The surface this binder covers is a patchwork of helices, strands and loops, with hydrophobic side chains lying among charged ones. It belongs to the ATP-PPase domain of the glutamine-hydrolyzing GMP synthase from Mesoplasma florum.

Target sequence: WNLDDFIDQQIKEIKETVKDKQVILGLSGGVDSSVAAAIIGKAIGKQLTCIFVDTGLLRKNETIEVMKAYETNFDINIKLVEASDLFFSELKGIKEPEAKRKIIGKCFIDVFTDAARQHKDADFLAQGTIYPDVIESSSHGASSKTIKSHHNVGGLPEDLKFRLIEPLRNLFKDEVRQVGFKLGLPEEMINR

Starting binder, a helical minibinder of 68 residues: GKSPEELYAEFLDLLQQAKDEIDKGDKKRAKKLLTKAFVVAEKVAKNEGEMKKLMRMIFNILVFLANK

Predicted complex (target, then binder):
């Protein structure tokens, strides 16, 4: 496969789809969301706002490394949501694993809902998606490089306000890492 | 226990129920359903990458909720 042709094609498609509109991306600190942010940021710059939630559950310095890498290498908007106090206070004294999962889930839901409300005027939602092993409707061999629709939500409502942008949909993890390296992401972020 | 396919189907059903509750205006019930979907997603996901994909599906519904 030709890496440069792939990147150029994705940049072209993102520009044609987004035009002058706004895009939000949930930045998880994983390689796929980071590479997706890099491609989209190269295409549309400040029209991309990445929301990064610091839960306090990440590795030491991960938030600093992510913020520094993006501020240094890409002309995008990044919003850091500091939520570590919430997660730790809600988990205090909780030892049962299922109870912890429910609390973590609730905290993620609450924090992301509040963050999304602050950006409700965005027209597109971007994802870094890698589905080599997940079983879902793709069992019909339906692979798509289209930015505007993806089956993995099981038919997002047609009246959903946001449009999906998924530049990594058809890539394997090794291919995602190659794109990240080509786009200048730190090796430390790529090898996570 | 349930099979991975049965768990994934439960996850999708919870997302659909959450969308239905958002349309009805019951944001509190929708958040509870999405919390259950998060717990099911942890059981479906084989690794961190799969968990992040399932979380992004939940995030898409949360964006829909936030705009209602």
């Amino acid at each position: 496969w030709n890496l440069d042709d792939f990147i150029d094609q994705q940049i072209k498609e993102i520009k044609e789809t987004v035009k002058d509109k706004q895009v939000i991306l949930g930045l998880s600190g994983g390689v796929d969301s980071s590479v997706a942010a890099a491609i989209i940021g190269k295409a549309i710059g400040k029209q991309l706002t990445c929301i990064f939630v610091d839960t306090g559950l990440l590795r030491k310095n991960e938030t600093i490394e992510v913020m520094k890498a993006y501020e240094t290498n890409f002309d995008i908007n990044i919003k850091l949501v500091e939520a570590s106090d919430l997660f730790f206070s809600e988990l205090k004294g909780i030892k049962e694993p299922e109870a912890k999962r429910k609390i973590i889930g609730k905290c993620f839901i609450d924090v992301f809902t509040d963050a999304a409300r602050q950006h409700k005027d965005a027209d597109f939602l971007a994802q870094g998606t890698i589905y080599p092993d997940v079983i879902e409707s793709s069992s019909h061999g339906a692979s798509s490089k289209t930015i505007k629709s993806h089956h993995n939500v099981g038919g997002l409502p047609e009246d959903l306000k946001f449009r999906l942008i998924e530049p990594l949909r058809n890539l394997f993890k090794d291919e995602v890492r190659q794109v990240g390296f080509k786009l200048g992401l730190p090796e430390e972020m790529i090898n996570r | 226990g349930k099979s991975p396919e049965e768990l994934y189907a439960e996850f999708l059903d919870l997302l659909q129920q959450a969308k239905d509750e958002i349309d009805k205006g019951d944001k509190k019930r929708a958040k509870k359903l999405l919390t259950k979907a998060f717990v099911v997603a942890e059981k479906v996901a084989k690794n961190e990458g799969e968990m992040k994909k399932l979380m992004r599906m939940i995030f898409n519904i949360l964006v829909f909720l936030a705009n209602k």

All the complexes here are computer models, so structures and binding outcomes alike are predicted rather than measured. Each candidate adds mutations to the current lead, the best binder so far, and is compared with it.

Q: What happens when the starting binder takes Glu50 to Arg and Lys52 to Gln?

A: Predicted binding is greatly improved, and this becomes the current lead. The starting binder could not be placed reliably. Now, on binder helix 3, Arg50 forms a salt bridge with target Glu136, and Gln52 hydrogen-bonds to the backbone of target Ser28 and Gly30. Offering a positive charge to an acid plausibly helps, though the mutations arrive together.

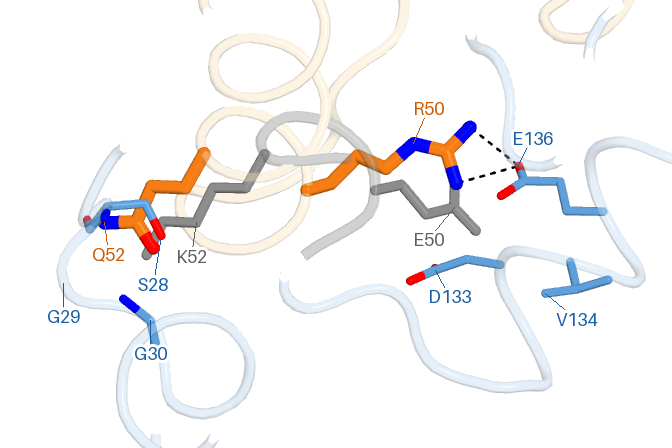
Lys52 to Gln and Glu50 to Arg near target Ser28, Gly30 and Glu136, with old side chains gray, new ones orange and target residues blue. Throughout, dashed lines are the polar contacts of just the one model drawn; the description keeps to bonds found in a majority of the models.

Q: What about Gln52 to Ala, Lys53 to Ala and Asn67 to Glu?

A: Predicted binding is sharply reduced, and no dependable pose emerges. The alanines remove helix 3's hydrogen bonds from Gln52 and its salt bridges from Lys53 to target Asp32 and Asp133, which may have helped position the binder.

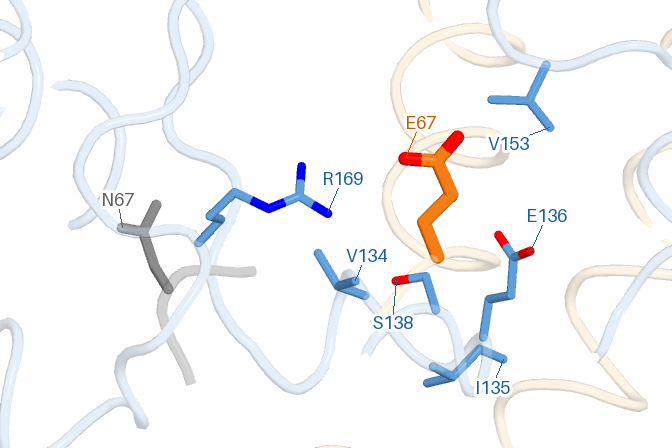
Asn67 to Glu near target Glu136 and Arg169, with the old binder laid onto the new pose.

Q: How do Tyr8 to Asn and Asn67 to Asp fare?

A: They leave predicted binding about unchanged, so the lead stays. Binder helix 1 loses Tyr8's packing against target Glu136 and His140. In a different pose, binder Asp67 pairs with target Arg163 but sits near the like-charged Asp159, so gains and losses may cancel.

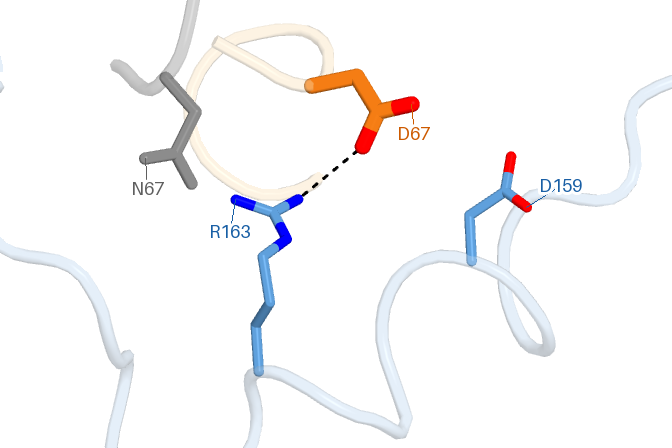
Asn67 to Asp with target Asp159 and Arg163, the old binder overlaid on the new pose.

Q: What comes of Arg56 to Met and Phe64 to Tyr?

A: Predicted binding is reduced. The binder sits differently, with Met56 against target Gly26, Phe108 and Phe112, where arginine had made only glancing contacts. Binder position 64 trades target Leu160 for Leu164. These reasonable hydrophobic contacts do not explain the decline.

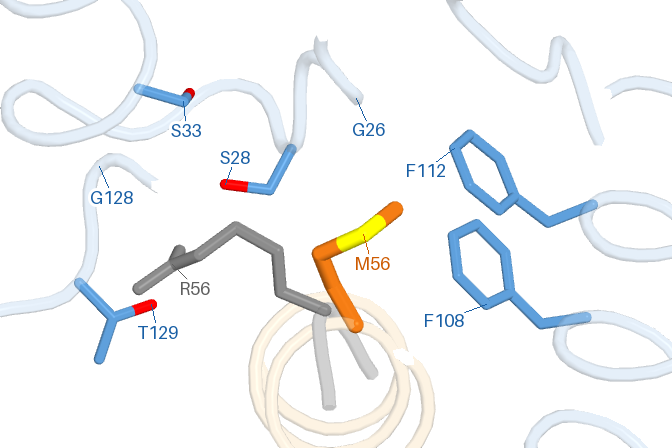
Arg56 to Met among target Gly26, Phe108 and Phe112.

Q: And Glu5 to Asp, Phe38 to Tyr and Leu62 to Met?

A: Predicted binding is essentially unchanged, and the lead is kept. Despite a shifted pose, Tyr38 on binder helix 2 retains target Ile104, Gly105 and Phe108, while Met62 keeps target Ile109 and Phe112 and adds Phe108. Binder Asp5 meets target Ala142. These conservative swaps seem to preserve the main packing.

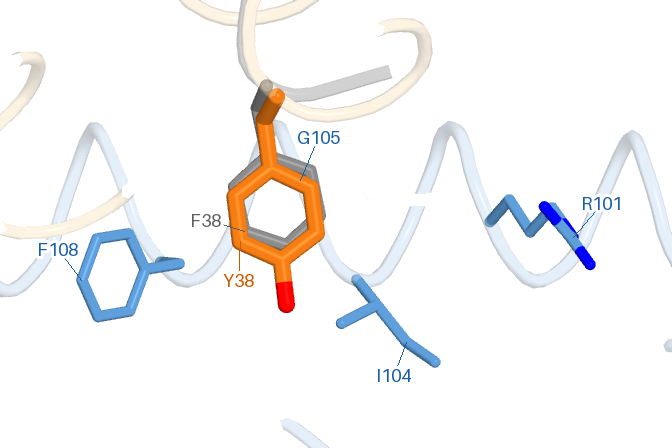
Phe38 to Tyr beside target Ile104, Gly105 and Phe108.

Q: What follows from Ala9 to Gln, Thr35 to Tyr and Leu62 to Tyr?

A: A large reduction in predicted binding follows, with no reliable placement. In the lead, Thr35 rests on target Gly105 and Lys106, and Leu62 on target Ile109 and Phe112. Two large rings may crowd this target helix.

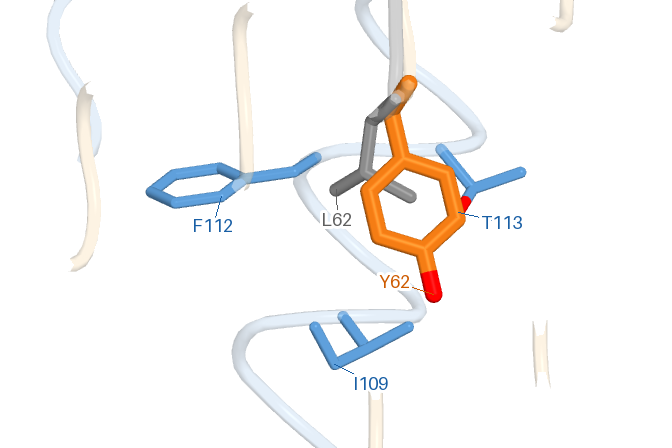
Leu62 to Tyr with target Ile109, Phe112 and Thr113.

Q: How does the binder respond to Phe38 to Tyr, Gln52 to Lys and Val63 to Leu?

A: Predicted binding holds about level, and the lead stands. The pose is different: binder Lys52 pairs with target Asp133 and Glu136, Tyr38 moves to target Pro157, and Leu63 leaves target Ile24 for Leu156 and Leu160. Gln52's hydrogen bonds thus appear replaceable.

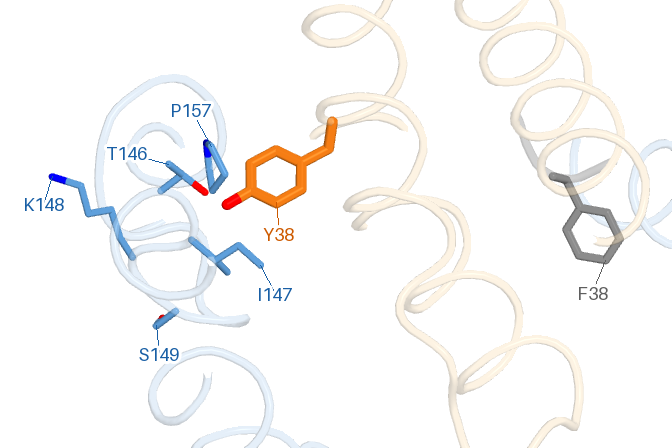
Phe38 to Tyr near target Ile147 and Pro157, with the old binder superimposed on the new pose.

Q: What do Ala9 to His and Leu62 to Trp do?

A: They reduce predicted binding greatly. Binder His9 hydrogen-bonds to target Thr146, and Trp62 to target Thr113 and the Ile109 backbone. However, the pose shifts and binder helix 2 loses packing against target Gly105 and Thr113. The bulky tryptophan may displace its neighbours.

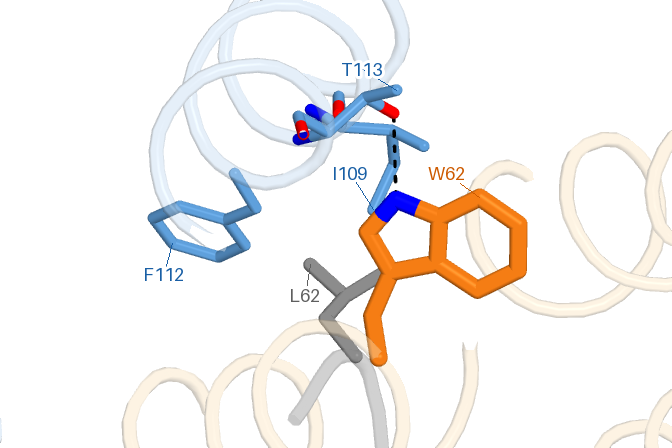
Leu62 to Trp beside target Ile109, Phe112 and Thr113.

Q: What about Glu48 to Leu, Met57 to Leu and Ile61 to Asn?

A: Predicted binding is much reduced, and the pose becomes uncertain. In the lead, these helix 3 residues touch target Leu58, Gly155 and Pro157, respectively. Polar asparagine may suit the proline ring poorly, but its effect is not isolated.

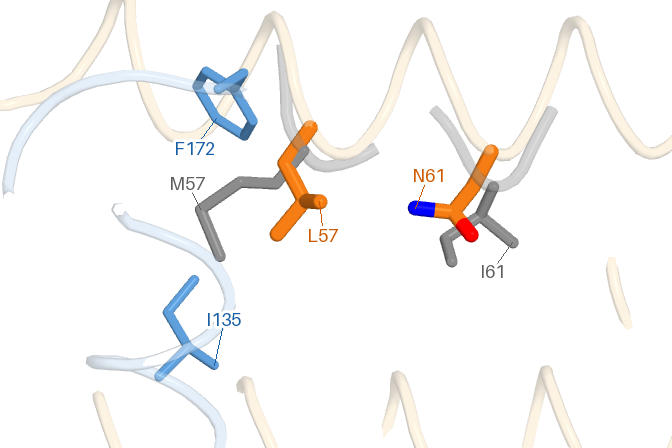
Met57 to Leu and Ile61 to Asn with target Ile135 and Phe172, the old binder laid onto the new pose.

Q: How do Ala9 to Leu, Lys31 to Gln and Glu42 to Trp turn out?

A: This candidate reduces predicted binding. Binder Leu9 touches target His140 and Gln31 hydrogen-bonds to target Thr113, but Trp42 gives up a salt bridge to target Arg101. The shifted pose also parts binder Lys19 from target Asp159. The lost charge pairs may outweigh the gains.

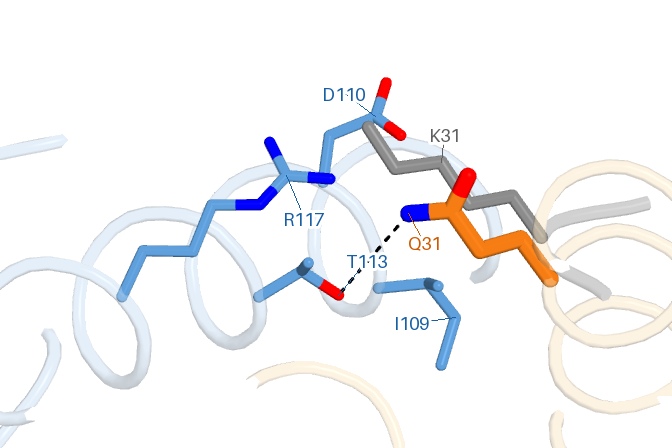
Lys31 to Gln near target Ile109, Thr113 and Arg117.

Q: What is the effect of Glu5 to Thr, Leu34 to Val and Lys53 to His?

A: Predicted binding is strongly reduced. Binder positions 5 and 34 keep similar contacts, but His53, probably uncharged, lacks lysine's salt bridges to target Asp32 and Asp133. That may drive the shift in pose, which also costs binder helix 2 some packing.

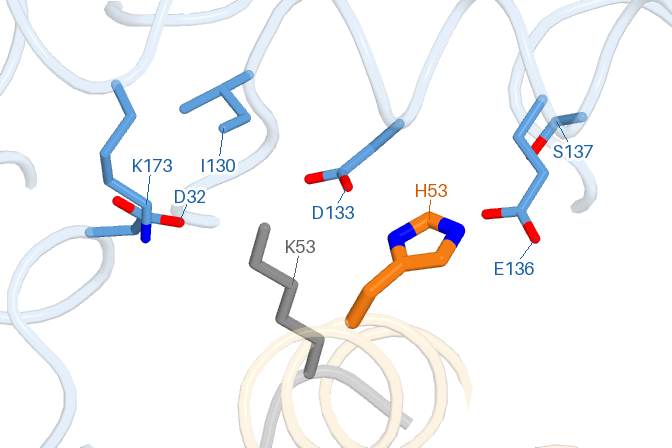
Lys53 to His with target Asp32 and Asp133.

Q: And Arg56 to Leu with Leu62 to Gln?

A: The pair reduces predicted binding. In a different pose, binder Leu56 lies against target Gly26, Phe108 and Phe112, while Gln62 hydrogen-bonds to the backbone of target Val153. Glutamine is probably a poor substitute for leucine against target Ile109 and Phe112.

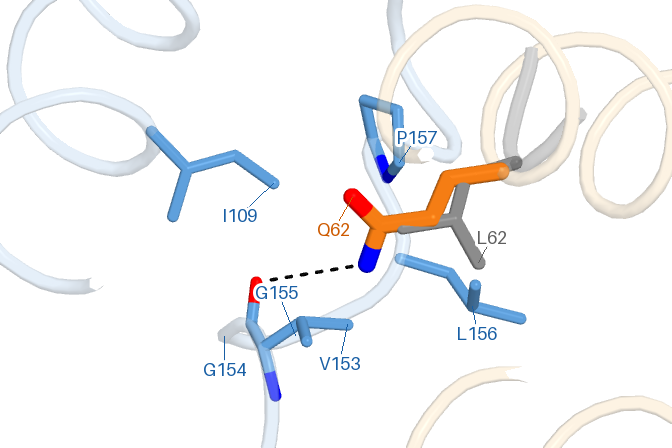
Leu62 to Gln near target Val153 and Leu156, the old binder overlaid on the new pose.

Q: What happens with Ala9 to Asn, Gln52 to Leu and Arg56 to Leu?

A: Predicted binding is reduced. The binder relocates, putting Asn9 on target Lys102 and Leu56 on target Pro132 and Ile135. Its Leu52 cannot make glutamine's hydrogen bonds and only grazes target Pro132. No single mutation can be blamed.

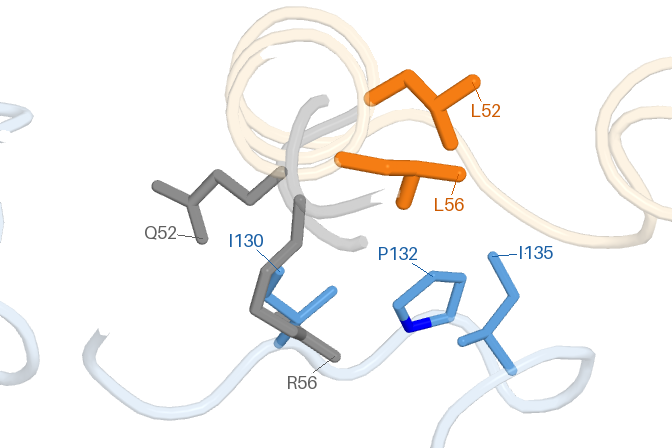
Arg56 to Leu and Gln52 to Leu near target Pro132 and Ile135, the old binder superimposed on the new pose.

Q: How do Glu5 to Asp, Gln16 to Lys and Arg50 to Glu compare with the lead?

A: They reduce predicted binding. The two helix 1 positions have little target contact before or after. Binder Glu50 faces the like charge of target Glu136, and binder Lys53 loses its bridge to target Asp133. Repulsion at this acidic patch is the likeliest cause.

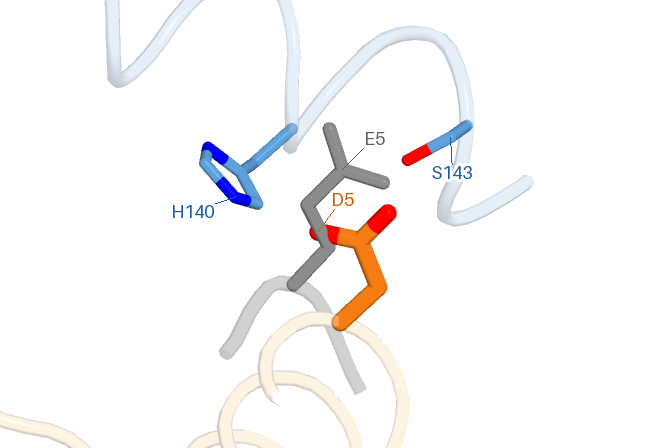
Glu5 to Asp beside target His140 and Ser143.

Q: What comes of Asn60 to Met, Leu65 to Met and Asn67 to Lys?

A: Predicted binding is improved, and all three mutations enter the current lead. In a shifted pose, binder Met60 gives up a hydrogen bond to target Gln127 but keeps Leu125 and Leu156 and adds Phe162, hydrophobic surroundings that probably suit methionine. Binder Lys67 hydrogen-bonds to the backbone of target Lys120, while Met65 merely brushes target Thr113.

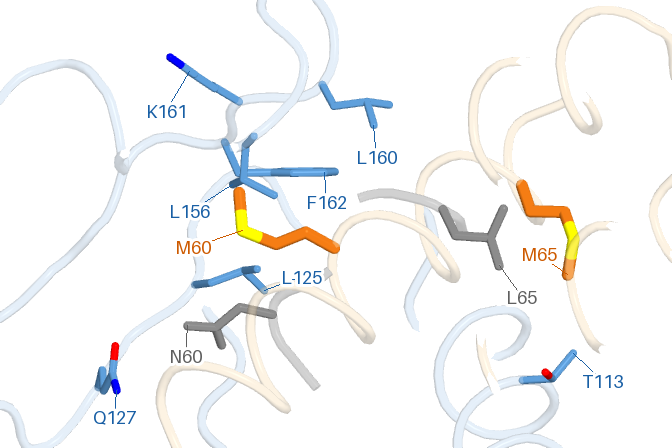
Asn60 to Met and Leu65 to Met with target Thr113, Leu125, Leu156 and Phe162.

Q: What about Glu5 to Leu, Glu42 to Phe and Ala66 to Asp?

A: Predicted binding is greatly reduced. Binder Leu5 reaches target Ser143, and Phe42 meets target Arg101 and Ile104. But Asp66 loses alanine's fit against target Ala116 and Arg117, and binder Phe59 leaves target Ala115 and Ala116. A charged group may be unwelcome at this close contact.

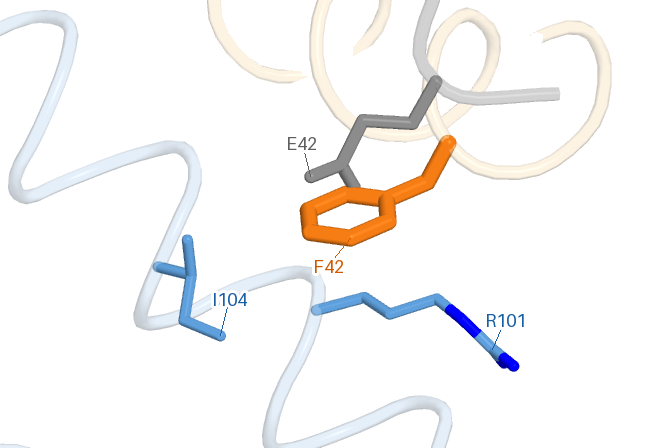
Glu42 to Phe beside target Arg101 and Ile104.

Q: How do Asn47 to Tyr, Lys53 to Ser and Met65 to Tyr fare?

A: The result is reduced predicted binding. Binder positions 47, in a loop, and 53 lose their faint contacts. Tyr65 hydrogen-bonds to target Asp159 and the Gly155 backbone, but in the shifted pose binder Lys19 loses target Pro157 and Asp159, perhaps a poor exchange.

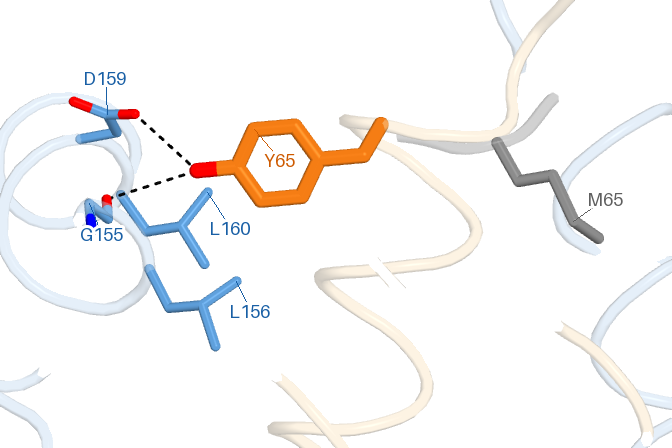
Met65 to Tyr near target Gly155 and Asp159, the old binder laid onto the new pose.

Q: What do Thr35 to Arg, Arg56 to Met and Phe64 to Tyr do?

A: They improve predicted binding, giving a new lead with a shifted pose. Binder Arg35 forms a salt bridge with target Asp110, Met56 nestles against target strand residues Gly26, Ile51 and Leu125, and Tyr64 stays on target Leu160. The latter two mutations reduced predicted binding earlier, so their value seems to depend on Arg35, the intervening helix 3 mutations, or both.

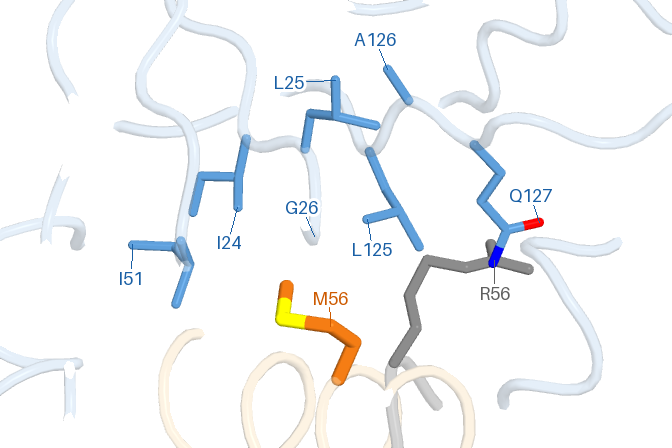
Arg56 to Met among target Gly26, Ile51 and Leu125.

Q: Which design is best overall?

A: That last candidate, with predicted binding greatly improved over the start and a confidently modelled interface. It carries Arg35, Arg50, Gln52, Met56, Met60, Tyr64, Met65 and Lys67.

Final sequence: GKSPEELYAEFLDLLQQAKDEIDKGDKKRAKKLLRKAFVVAEKVAKNEGRMQKLMMMIFMILVYMAKK

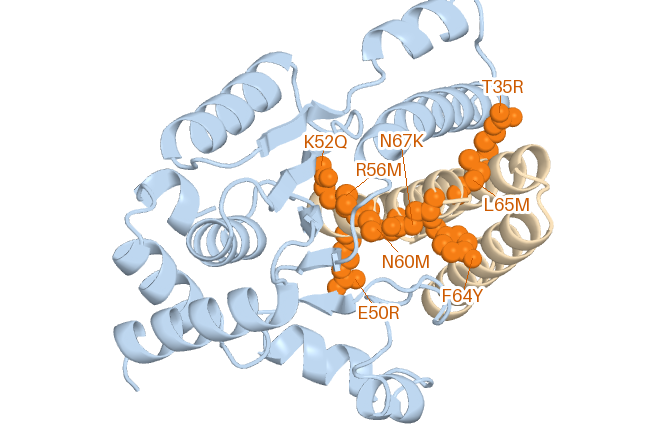
The whole final complex, target pale blue and binder pale orange, with side chains that differ from the start as orange spheres.

Q: What does this target want from a binder?

A: The predictions favor a hydrophobic face on binder helix 3, with Met56, Phe59 and Met60 covering target Ile24, Ile51 and Leu125, and Met57, Ile61 and Tyr64 along the target loop from Gly155 to Leu160. Binder Leu34, Phe38 and Leu62 cover the target helix bearing Phe108, Ile109 and Phe112. Around this core they favor positive charges facing acids: binder Lys19, Arg35, Arg50 and Lys67 pair with target Asp159, Asp110, Glu136 and Asp123, respectively.

They disfavor an acid at binder position 50 or 66, a large ring or glutamine at 62, an aromatic at 42, and replacement of Ala9 or Lys53. Each of those mutations came with others, so these cautions are inferences from groups.